Antibody replacements against an AlpA family phage regulatory protein

The target is a Bradyrhizobium AlpA family phage regulatory protein, or possibly one domain of it: MLEMDDTRKGPRRMLRIEQVLELVPVGRTTLMRMIERKEFPSGHFISPNKRVWYEDEIELWQGSLPAESRRKKSAQRRAKAGQLR

The starting antibody Fv, with heavy (H:) and light (L:) chains each numbered sequentially, is: VH: DVQLQESGPSLVKPSQTLSLTCSVTGDSDTSGSSSWIRKFPGNRLEYMGYVFLEAYLHYNPSLKSRISITRDTSKNQYYLDLNSVTTEDTATYYCANGGLKYWGQGTLVTVSA VL: DIVLTQSPATLSVTPGNSVSLSCRASQSISDLLHWYQQKSHESPRLLIKAASTLESGIPSRFSGSGSGTDFTLSINSVETEDFGMYFCQQDRGHNDTFGGGTKLEIK

Predicted structure:
Amino acid sequence: MLEMDDTRKGPRRMLRIEQVLELVPVGRTTLMRMIERKEFPSGHFISPNKRVWYEDEIELWQGSLPAESRRKKSAQRRAKAGQLR
Amino acid sequence: DVQLQESGPSLVKPSQTLSLTCSVTGDSDTSGSSSWIRKFPGNRLEYMGYVFLEAYLHYNPSLKSRISITRDTSKNQYYLDLNSVTTEDTATYYCANGGLKYWGQGTLVTVSA
Amino acid sequence: DIVLTQSPATLSVTPGNSVSLSCRASQSISDLLHWYQQKSHESPRLLIKAASTLESGIPSRFSGSGSGTDFTLSINSVETEDFGMYFCQQDRGHNDTFGGGTKLEIK
Repeated sequence: MLEMDDTRKGPRRMLRIEQVLELVPVGRTTLMRMIERKEFPSGHFISPNKRVWYEDEIELWQGSLPAESRRKKSAQRRAKAGQLR
Repeated sequence: DVQLQESGPSLVKPSQTLSLTCSVTGDSDTSGSSSWIRKFPGNRLEYMGYVFLEAYLHYNPSLKSRISITRDTSKNQYYLDLNSVTTEDTATYYCANGGLKYWGQGTLVTVSA
Repeated sequence: DIVLTQSPATLSVTPGNSVSLSCRASQSISDLLHWYQQKSHESPRLLIKAASTLESGIPSRFSGSGSGTDFTLSINSVETEDFGMYFCQQDRGHNDTFGGGTKLEIK
């Protein structure tokens, strides 16, 4: 349900798939495949035919992507996410 | 093919943190995503959540205050931490990749005083 | 959460006969219903994806049908290796859920 910080207050902006595809420039079929493989947030159905995403879910997903060339140390990033193994 | 194996303690005391590791080997098409699922006595399955790359994307709302799912890309391992366990957390724990297509063998964790 | 109700809870069958297992969703999930088999001491095995798509390597005696809220897994001419637990799972909702399972056992 909540994949973001629970301390956020007020209404959250919802995006339709067309808006999501503008922010995440892949094909619609590719996005659906990513959802199936647990590689993208599944979103929320606000009616039988309308799937939406909270904008902060997209931001979280974008933040999970590797830097352009590479990450310097993944352990440091894992510690910032609250875990170190 | 992708192969997954869960590891960790088989016995945990109430109020402690349950910590499990999912080791992923084989197949070069790993997506960087792993899910955790548990099966309670009586065959009830519960989806726990998943991580993608270096950020969790979803936790089961019933667990969100106690669960942490993380990944170590250098070891191709995924971790489950479940805080403040009770006997009701006794279950067989599975990790899964490719969505819920490839499953590990499962590991039974008993929570008992 | 979307509740999946499987029936019957137990199904006794003589090998060679055909059976049907039911899964009903508490709200429409379109065709986003998947079927798994779990034998004793094994991990779950995906059989049918998206209500009716047979996974690679699964015998053709397995088939799935349904859409919306009512789904069926059919096994034509049950073989001895088919006995075990069968679960349905949905991934349309925000959180995946599983049915309570149907145990297929020898009569």

Every structure and change in binding here is a computed prediction, not a measurement.

Step 1. Problem: Does the variant with H:Ser33→Thr in CDR-H1 and H:Gly98→Asn in CDR-H3 outperform the template, the best design so far? Solution: No, it is predicted to bind far worse. H:Ser33 packs on target Lys38 and hydrogen-bonds to its backbone, while H:Gly98 grazes target Arg37. The variant has no reliable pose. Both replacements add bulk, so crowding is plausible, but neither can be singled out.

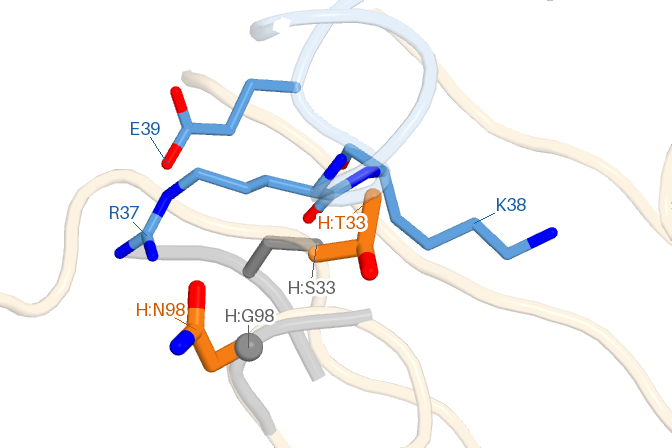
H:Ser33→Thr and H:Gly98→Asn overlaid on the template's pose near target Arg37, Lys38 and Glu39, with old side chains gray, new ones orange and the target blue. Each close-up shows one of several predicted models, with close polar atoms joined by dashes; only those that persist from model to model count as bonds in the text.

Step 2. Problem: Which binds more tightly, the template or the variant with H:Ser31→Tyr in CDR-H1 and H:Tyr56→Arg in CDR-H2? Solution: Neither; their predictions look equivalent, so the template stays. Position 31 trades a hydrogen bond to target Glu39 for packing on Pro66 and Ser69, and position 56 moves from target Glu3 to Met1. The pose shifts, bringing H:Ala55 onto target Leu60 and H:Leu57 onto Pro41. Gains and losses may cancel.

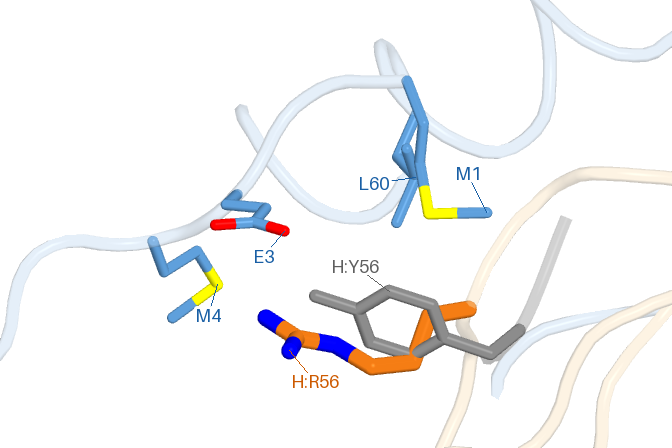
H:Tyr56→Arg with target Met1, Glu3 and Leu60.

Step 3. Problem: Is L:His94→Pro in CDR-L3 an upgrade or a downgrade? Solution: Neither; it is a predicted sideways move and is not kept. Histidine only brushes target Ser42, Gly43 and His44, and proline brushes the first two, so there seems little to lose. The hydrogen bond from H:Ser31 to target Glu39 also disappears without evident cost.

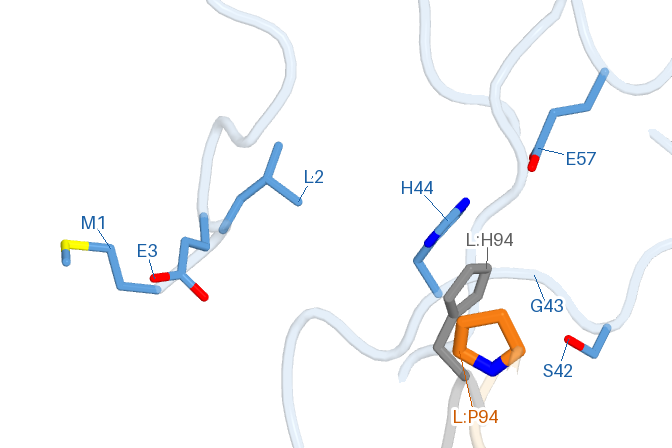
L:His94→Pro with target Ser42, Gly43 and His44.

Step 4. Problem: Do H:Ser31→Glu and H:Ser33→Ala, both in CDR-H1, make a better binder than the template? Solution: No, a poorer one by prediction, with no dependable pose. Alanine lacks the hydroxyl that H:Ser33 can offer the backbone of target Lys38. Glutamate puts a negative charge where H:Ser31 bonds to target Glu39, itself negative. Either could contribute.

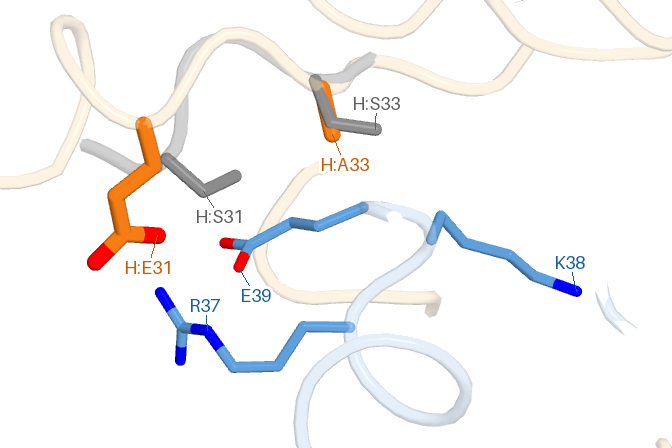
H:Ser31→Glu and H:Ser33→Ala overlaid near target Lys38 and Glu39.

Step 5. Problem: What does H:Leu53→Gly in CDR-H2 do to affinity? Solution: It raises predicted affinity, and this variant becomes the template. Leucine packs on target Leu65, whereas glycine only skims Ser64 and Pro66. The pose shifts: the backbone of H:Tyr56 gains a hydrogen bond to target Ser64, and H:Ser31 loses its bond to Glu39. Removing the side chain probably lets the loop settle more favorably against the target helix.

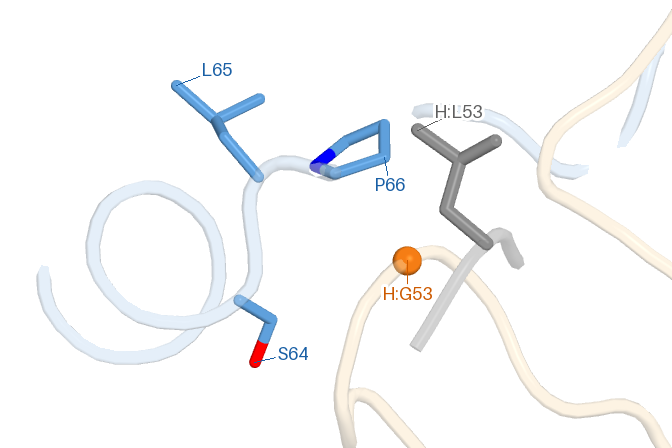
H:Leu53→Gly with target Ser64, Leu65 and Pro66.

Step 6. Problem: Is the variant with H:Ser31→His and, in CDR-H2, H:Tyr50→Ile worth synthesizing for tighter binding? Solution: No, it is expected to bind far worse, and its placement is uncertain. H:Ser31 now only grazes target Arg37 and Glu39, but H:Tyr50 packs on Lys38. A flat ring suits lysine's long hydrocarbon stem, and branched isoleucine may cover it poorly, though this pair does not separate the two effects.

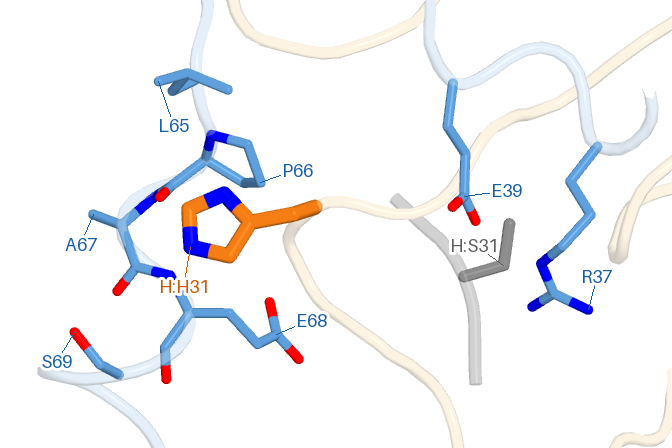
H:Ser31→His overlaid near target Arg37, Glu39 and Pro66.

Step 7. Problem: Does the variant with H:Ala55→Lys and H:Tyr56→Glu in CDR-H2 outperform the template? Solution: No, it underperforms badly in the prediction, with no trustworthy pose. H:Ala55 lightly touches target Ser64. H:Tyr56, besides its backbone bond to that serine, now packs on target Pro41, Leu60 and Trp61. Charged side chains probably fit poorly on or beside this hydrophobic patch.

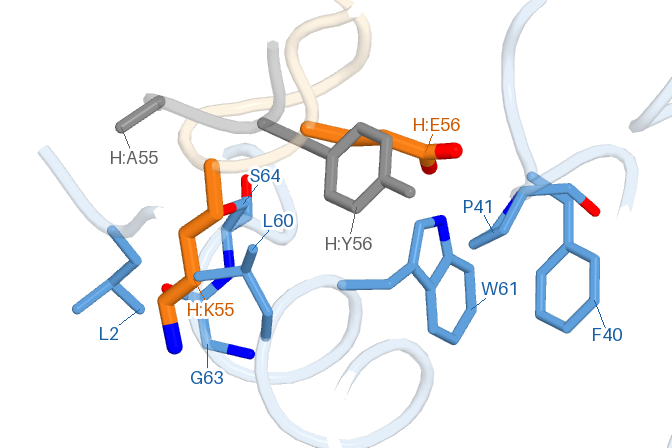
H:Ala55→Lys and H:Tyr56→Glu overlaid near target Pro41, Leu60, Trp61 and Ser64.

Step 8. Problem: Which binds more tightly, the H:Ser31→Ala variant or the template? Solution: Neither; they are modelled as about equal, and serine stays. A faint contact with target Arg37 and Glu39 gives way to an equally faint one with Pro66. The hydroxyl appears dispensable in this pose.

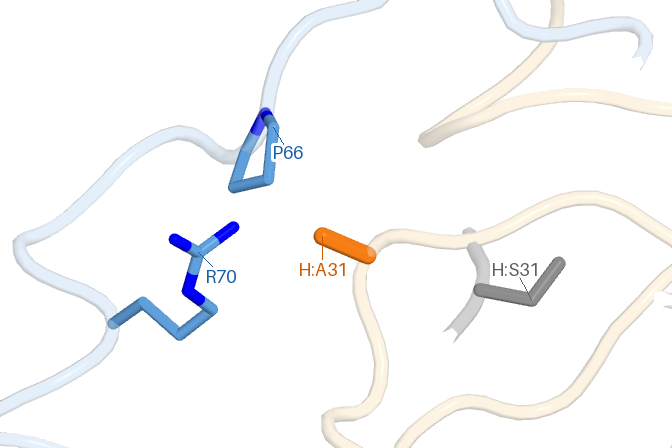
H:Ser31→Ala near target Pro66 and Arg70, with the old binder laid onto the new pose.

Step 9. Problem: Is H:Tyr50→Gly an upgrade or a downgrade? Solution: A large predicted downgrade. Glycine removes the ring that lies against target Lys38, and no convincing pose remains. Because this replacement comes alone, it shows that the modelled complex depends on H:Tyr50, probably through that packing, although glycine may also loosen the binder locally.

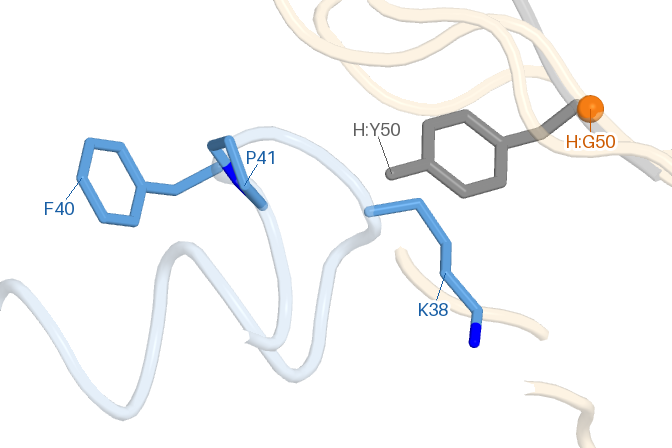
H:Tyr50→Gly overlaid near target Lys38, Phe40 and Pro41.

Step 10. Problem: Do H:Ser33→Ala and, in CDR-H2, H:Glu54→Arg make a better binder? Solution: No, the computed binding is far poorer, with no reliable pose. H:Glu54 packs on target Ser64, shares a backbone-to-backbone hydrogen bond with it, and bonds to the backbone of Ala67. Arginine's side chain cannot accept hydrogen bonds as a carboxylate does. The hydroxyl facing target Lys38 goes too, so the cause is unresolved.

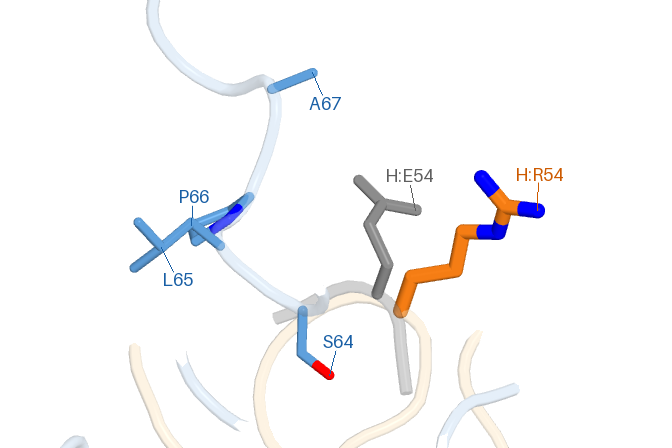
H:Glu54→Arg overlaid near target Ser64 and Ala67.

Step 11. Problem: What do H:Ser31→Asp and H:Tyr50→Met do to affinity? Solution: They sharply reduce predicted affinity and leave the pose undetermined. Flexible methionine may be no substitute for the ring on target Lys38, consistent with the isoleucine and glycine variants. However, aspartate also brings a like charge to where H:Ser31 brushes target Glu39.

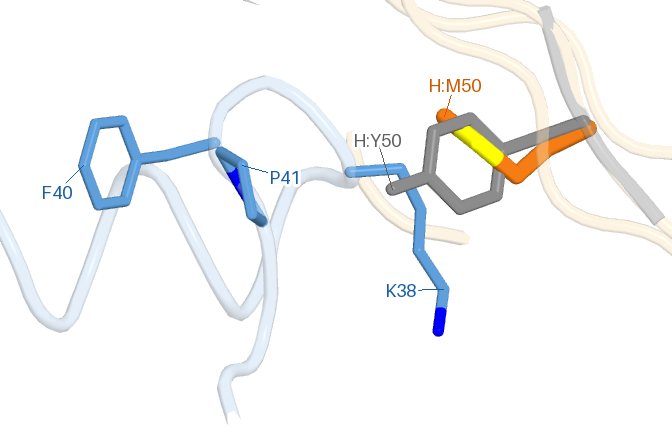
H:Tyr50→Met overlaid near target Lys38, Phe40 and Pro41.

Step 12. Problem: Is the variant with L:Arg92→Met and L:His94→Gln in CDR-L3 worth synthesizing? Solution: Likely yes; it is predicted to bind better and becomes the template. Arginine packs on target Phe45 and hydrogen-bonds to the backbone of Pro48; nonpolar methionine gives up that bond and packs on both. Where histidine only grazes target His44, glutamine's amide bonds to it and to the backbone of Gly43. L:Ser28 also gains packing on target Pro48, while L:Glu55 comes near the like-charged Glu36. Either replacement could supply the benefit.

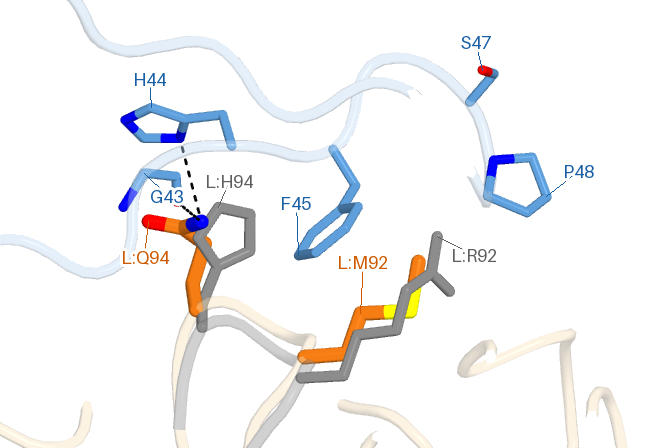
L:Arg92→Met and L:His94→Gln with target Gly43, His44, Phe45 and Pro48.

Step 13. Problem: Does the variant with H:Ala55→Gly and, in CDR-L1, L:Ser30→Asn outperform the template? Solution: Yes, it is predicted to, and both replacements carry forward. Glycine, like alanine, only skims target Ser64. Serine hardly reaches target Pro48, but the longer asparagine hydrogen-bonds to its backbone. Elsewhere, H:Asp29 gains a salt bridge to target Arg77, and L:Ser28 leaves Pro48. The new polar contacts may explain the gain, but added loop flexibility could also help.

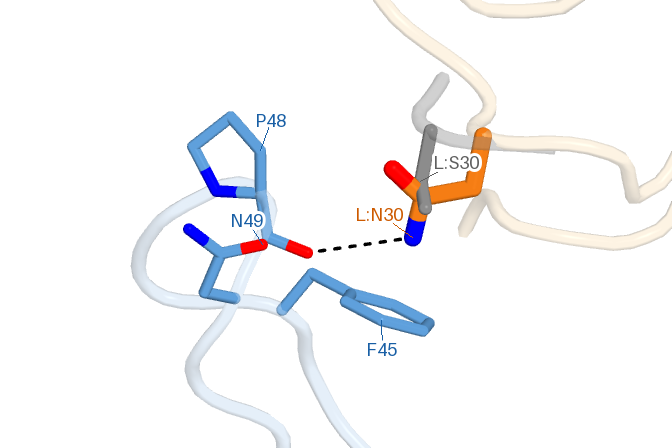
L:Ser30→Asn with target Phe45, Pro48 and Asn49.

Step 14. Problem: Which binds more tightly, the template or the variant with H:Glu54→Pro and L:Gln94→Phe? Solution: The template, by a wide predicted margin; the variant has no credible pose. Proline lacks both a backbone NH and a carboxylate, endangering the bonds to target Ser64 and Ala67. Phenylalanine cannot reproduce glutamine's bonds to target Gly43 and His44. Two polar anchors are probably disturbed at once.

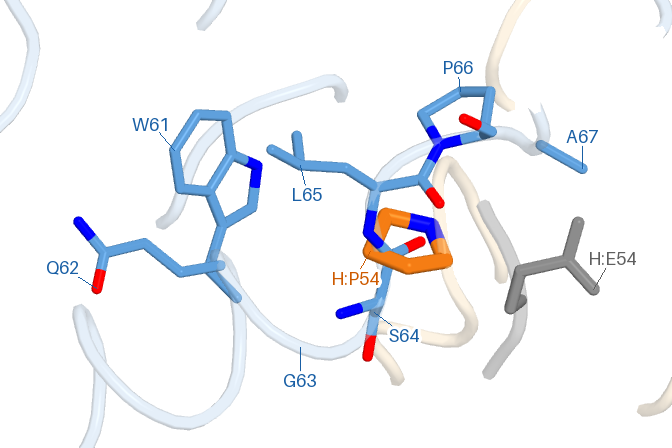
H:Glu54→Pro overlaid near target Ser64, Pro66 and Ala67.

Step 15. Problem: Is H:Thr30→Ser in CDR-H1 an upgrade or a downgrade? Solution: Neither; predicted binding is about the same, and threonine stays. Its backbone hydrogen-bonds to target Arg70, while serine makes no lasting contact with the target. That bond seems to contribute little.

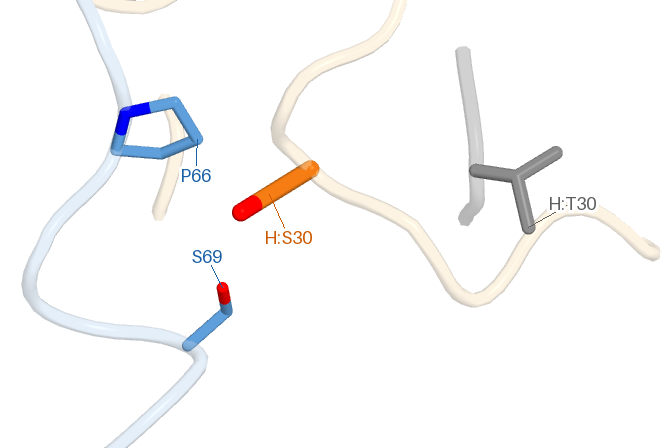
H:Thr30→Ser near target Pro66 and Ser69, with the old binder laid onto the new pose.

Step 16. Problem: Do H:Glu54→Ser and, in CDR-L1, L:Leu32→Arg make a better binder? Solution: No, a far poorer one by prediction. Serine keeps the backbone bond with target Ser64 but loses the packing there and the bond to Ala67. Leucine packs on target Phe45, whereas charged arginine only brushes Met32, Glu36 and Arg51. The pose shifts, breaking the L:Asn30 bond to target Pro48 and the L:Lys49 salt bridge to Glu36. New contacts, L:His34 with target Glu36 and the L:Gly93 backbone with Ser42, apparently fail to compensate.

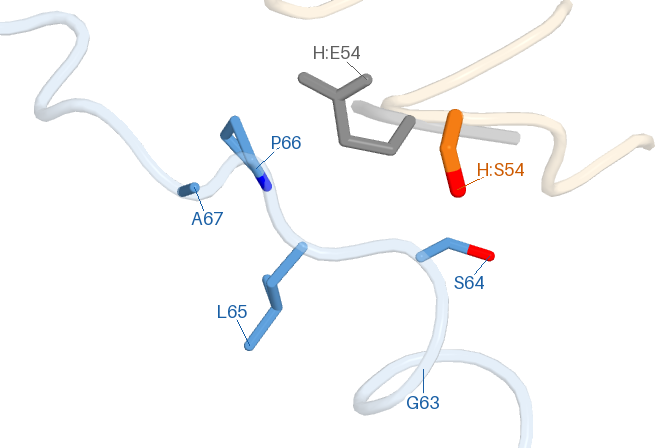
H:Glu54→Ser with target Ser64, Pro66 and Ala67.

Step 17. Problem: What does H:Tyr56→Met do to affinity? Solution: It leaves predicted affinity about the same, so tyrosine stays. Methionine keeps the packing on target Pro41 and Trp61 and the backbone bond to Ser64, exchanging Leu60 for Phe40. The H:Asp29 salt bridge to target Arg77 vanishes without evident penalty. This patch seems to accept hydrophobic bulk with or without a ring.

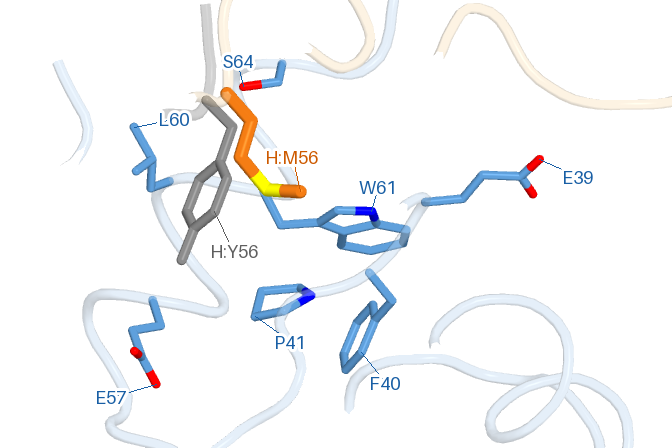
H:Tyr56→Met with target Phe40, Pro41, Leu60 and Trp61.

Step 18. Problem: Is the variant with H:Gly53→Asn and H:Tyr56→Gln worth synthesizing? Solution: No, it is expected to bind far worse, and no dependable pose emerges. Asparagine restores bulk near target Ser64 and Pro66, where removing leucine helps. Glutamine offers a polar amide to target Pro41, Leu60 and Trp61. Either change could be responsible.

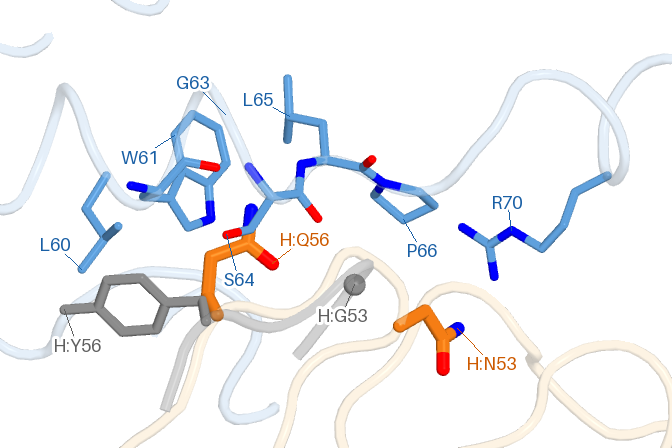
H:Gly53→Asn and H:Tyr56→Gln overlaid near target Leu60, Trp61, Ser64 and Pro66.

The best design is the template from step 13, carrying H:Leu53→Gly, H:Ala55→Gly, L:Ser30→Asn, L:Arg92→Met and L:His94→Gln. It is predicted to bind far better than the starting antibody, with moderate confidence in the interface.

Its sequence is: VH: DVQLQESGPSLVKPSQTLSLTCSVTGDSDTSGSSSWIRKFPGNRLEYMGYVFGEGYLHYNPSLKSRISITRDTSKNQYYLDLNSVTTEDTATYYCANGGLKYWGQGTLVTVSA VL: DIVLTQSPATLSVTPGNSVSLSCRASQSINDLLHWYQQKSHESPRLLIKAASTLESGIPSRFSGSGSGTDFTLSINSVETEDFGMYFCQQDMGQNDTFGGGTKLEIK

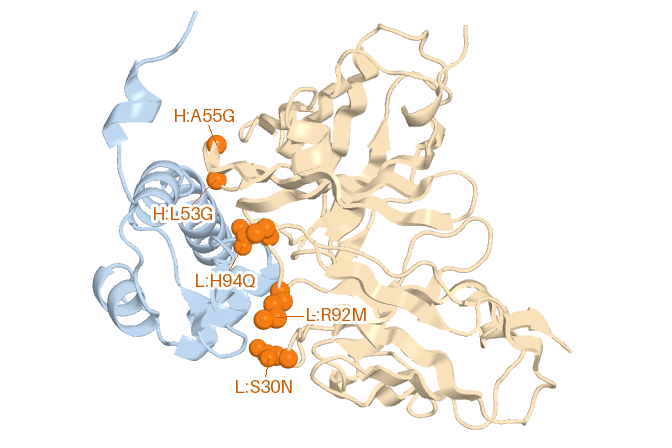
The whole final complex, with the target pale blue, the binder pale orange and the side chains that differ from the start as orange spheres.

Around target Lys38, the predictions favor the ring of H:Tyr50 and probably the small hydroxyl of H:Ser33, although that serine is only ever replaced alongside another residue. H:Tyr47 packing and an L:Asp96 salt bridge complete this site. Nearby, L:Lys49 pairs with target Glu36, and the H:Gly99 backbone bonds with Arg37.

At target Pro41, Leu60, Trp61 and Ser64 to Ala67, they favor a compact CDR-H2: glycine at H:53, glycine or perhaps alanine at H:55, glutamate at H:54, and tyrosine or methionine at H:56, with H:Phe52 packing alongside. On the light chain, they favor nonpolar L:Leu32 and L:Met92 against target Phe45, with the amides of L:Gln94 and L:Asn30 bonding to target Gly43, His44 and Pro48. H:30 and H:31 tolerate small substitutions without predicted gain.

The predictions most clearly argue against stripping the ring from H:50. With less certainty, because the evidence comes from paired replacements, they also disfavor replacing H:Ser33 or H:Glu54, restoring bulk at H:53, and placing charged or polar side chains at L:32, or at H:56 once it rests on the hydrophobic patch.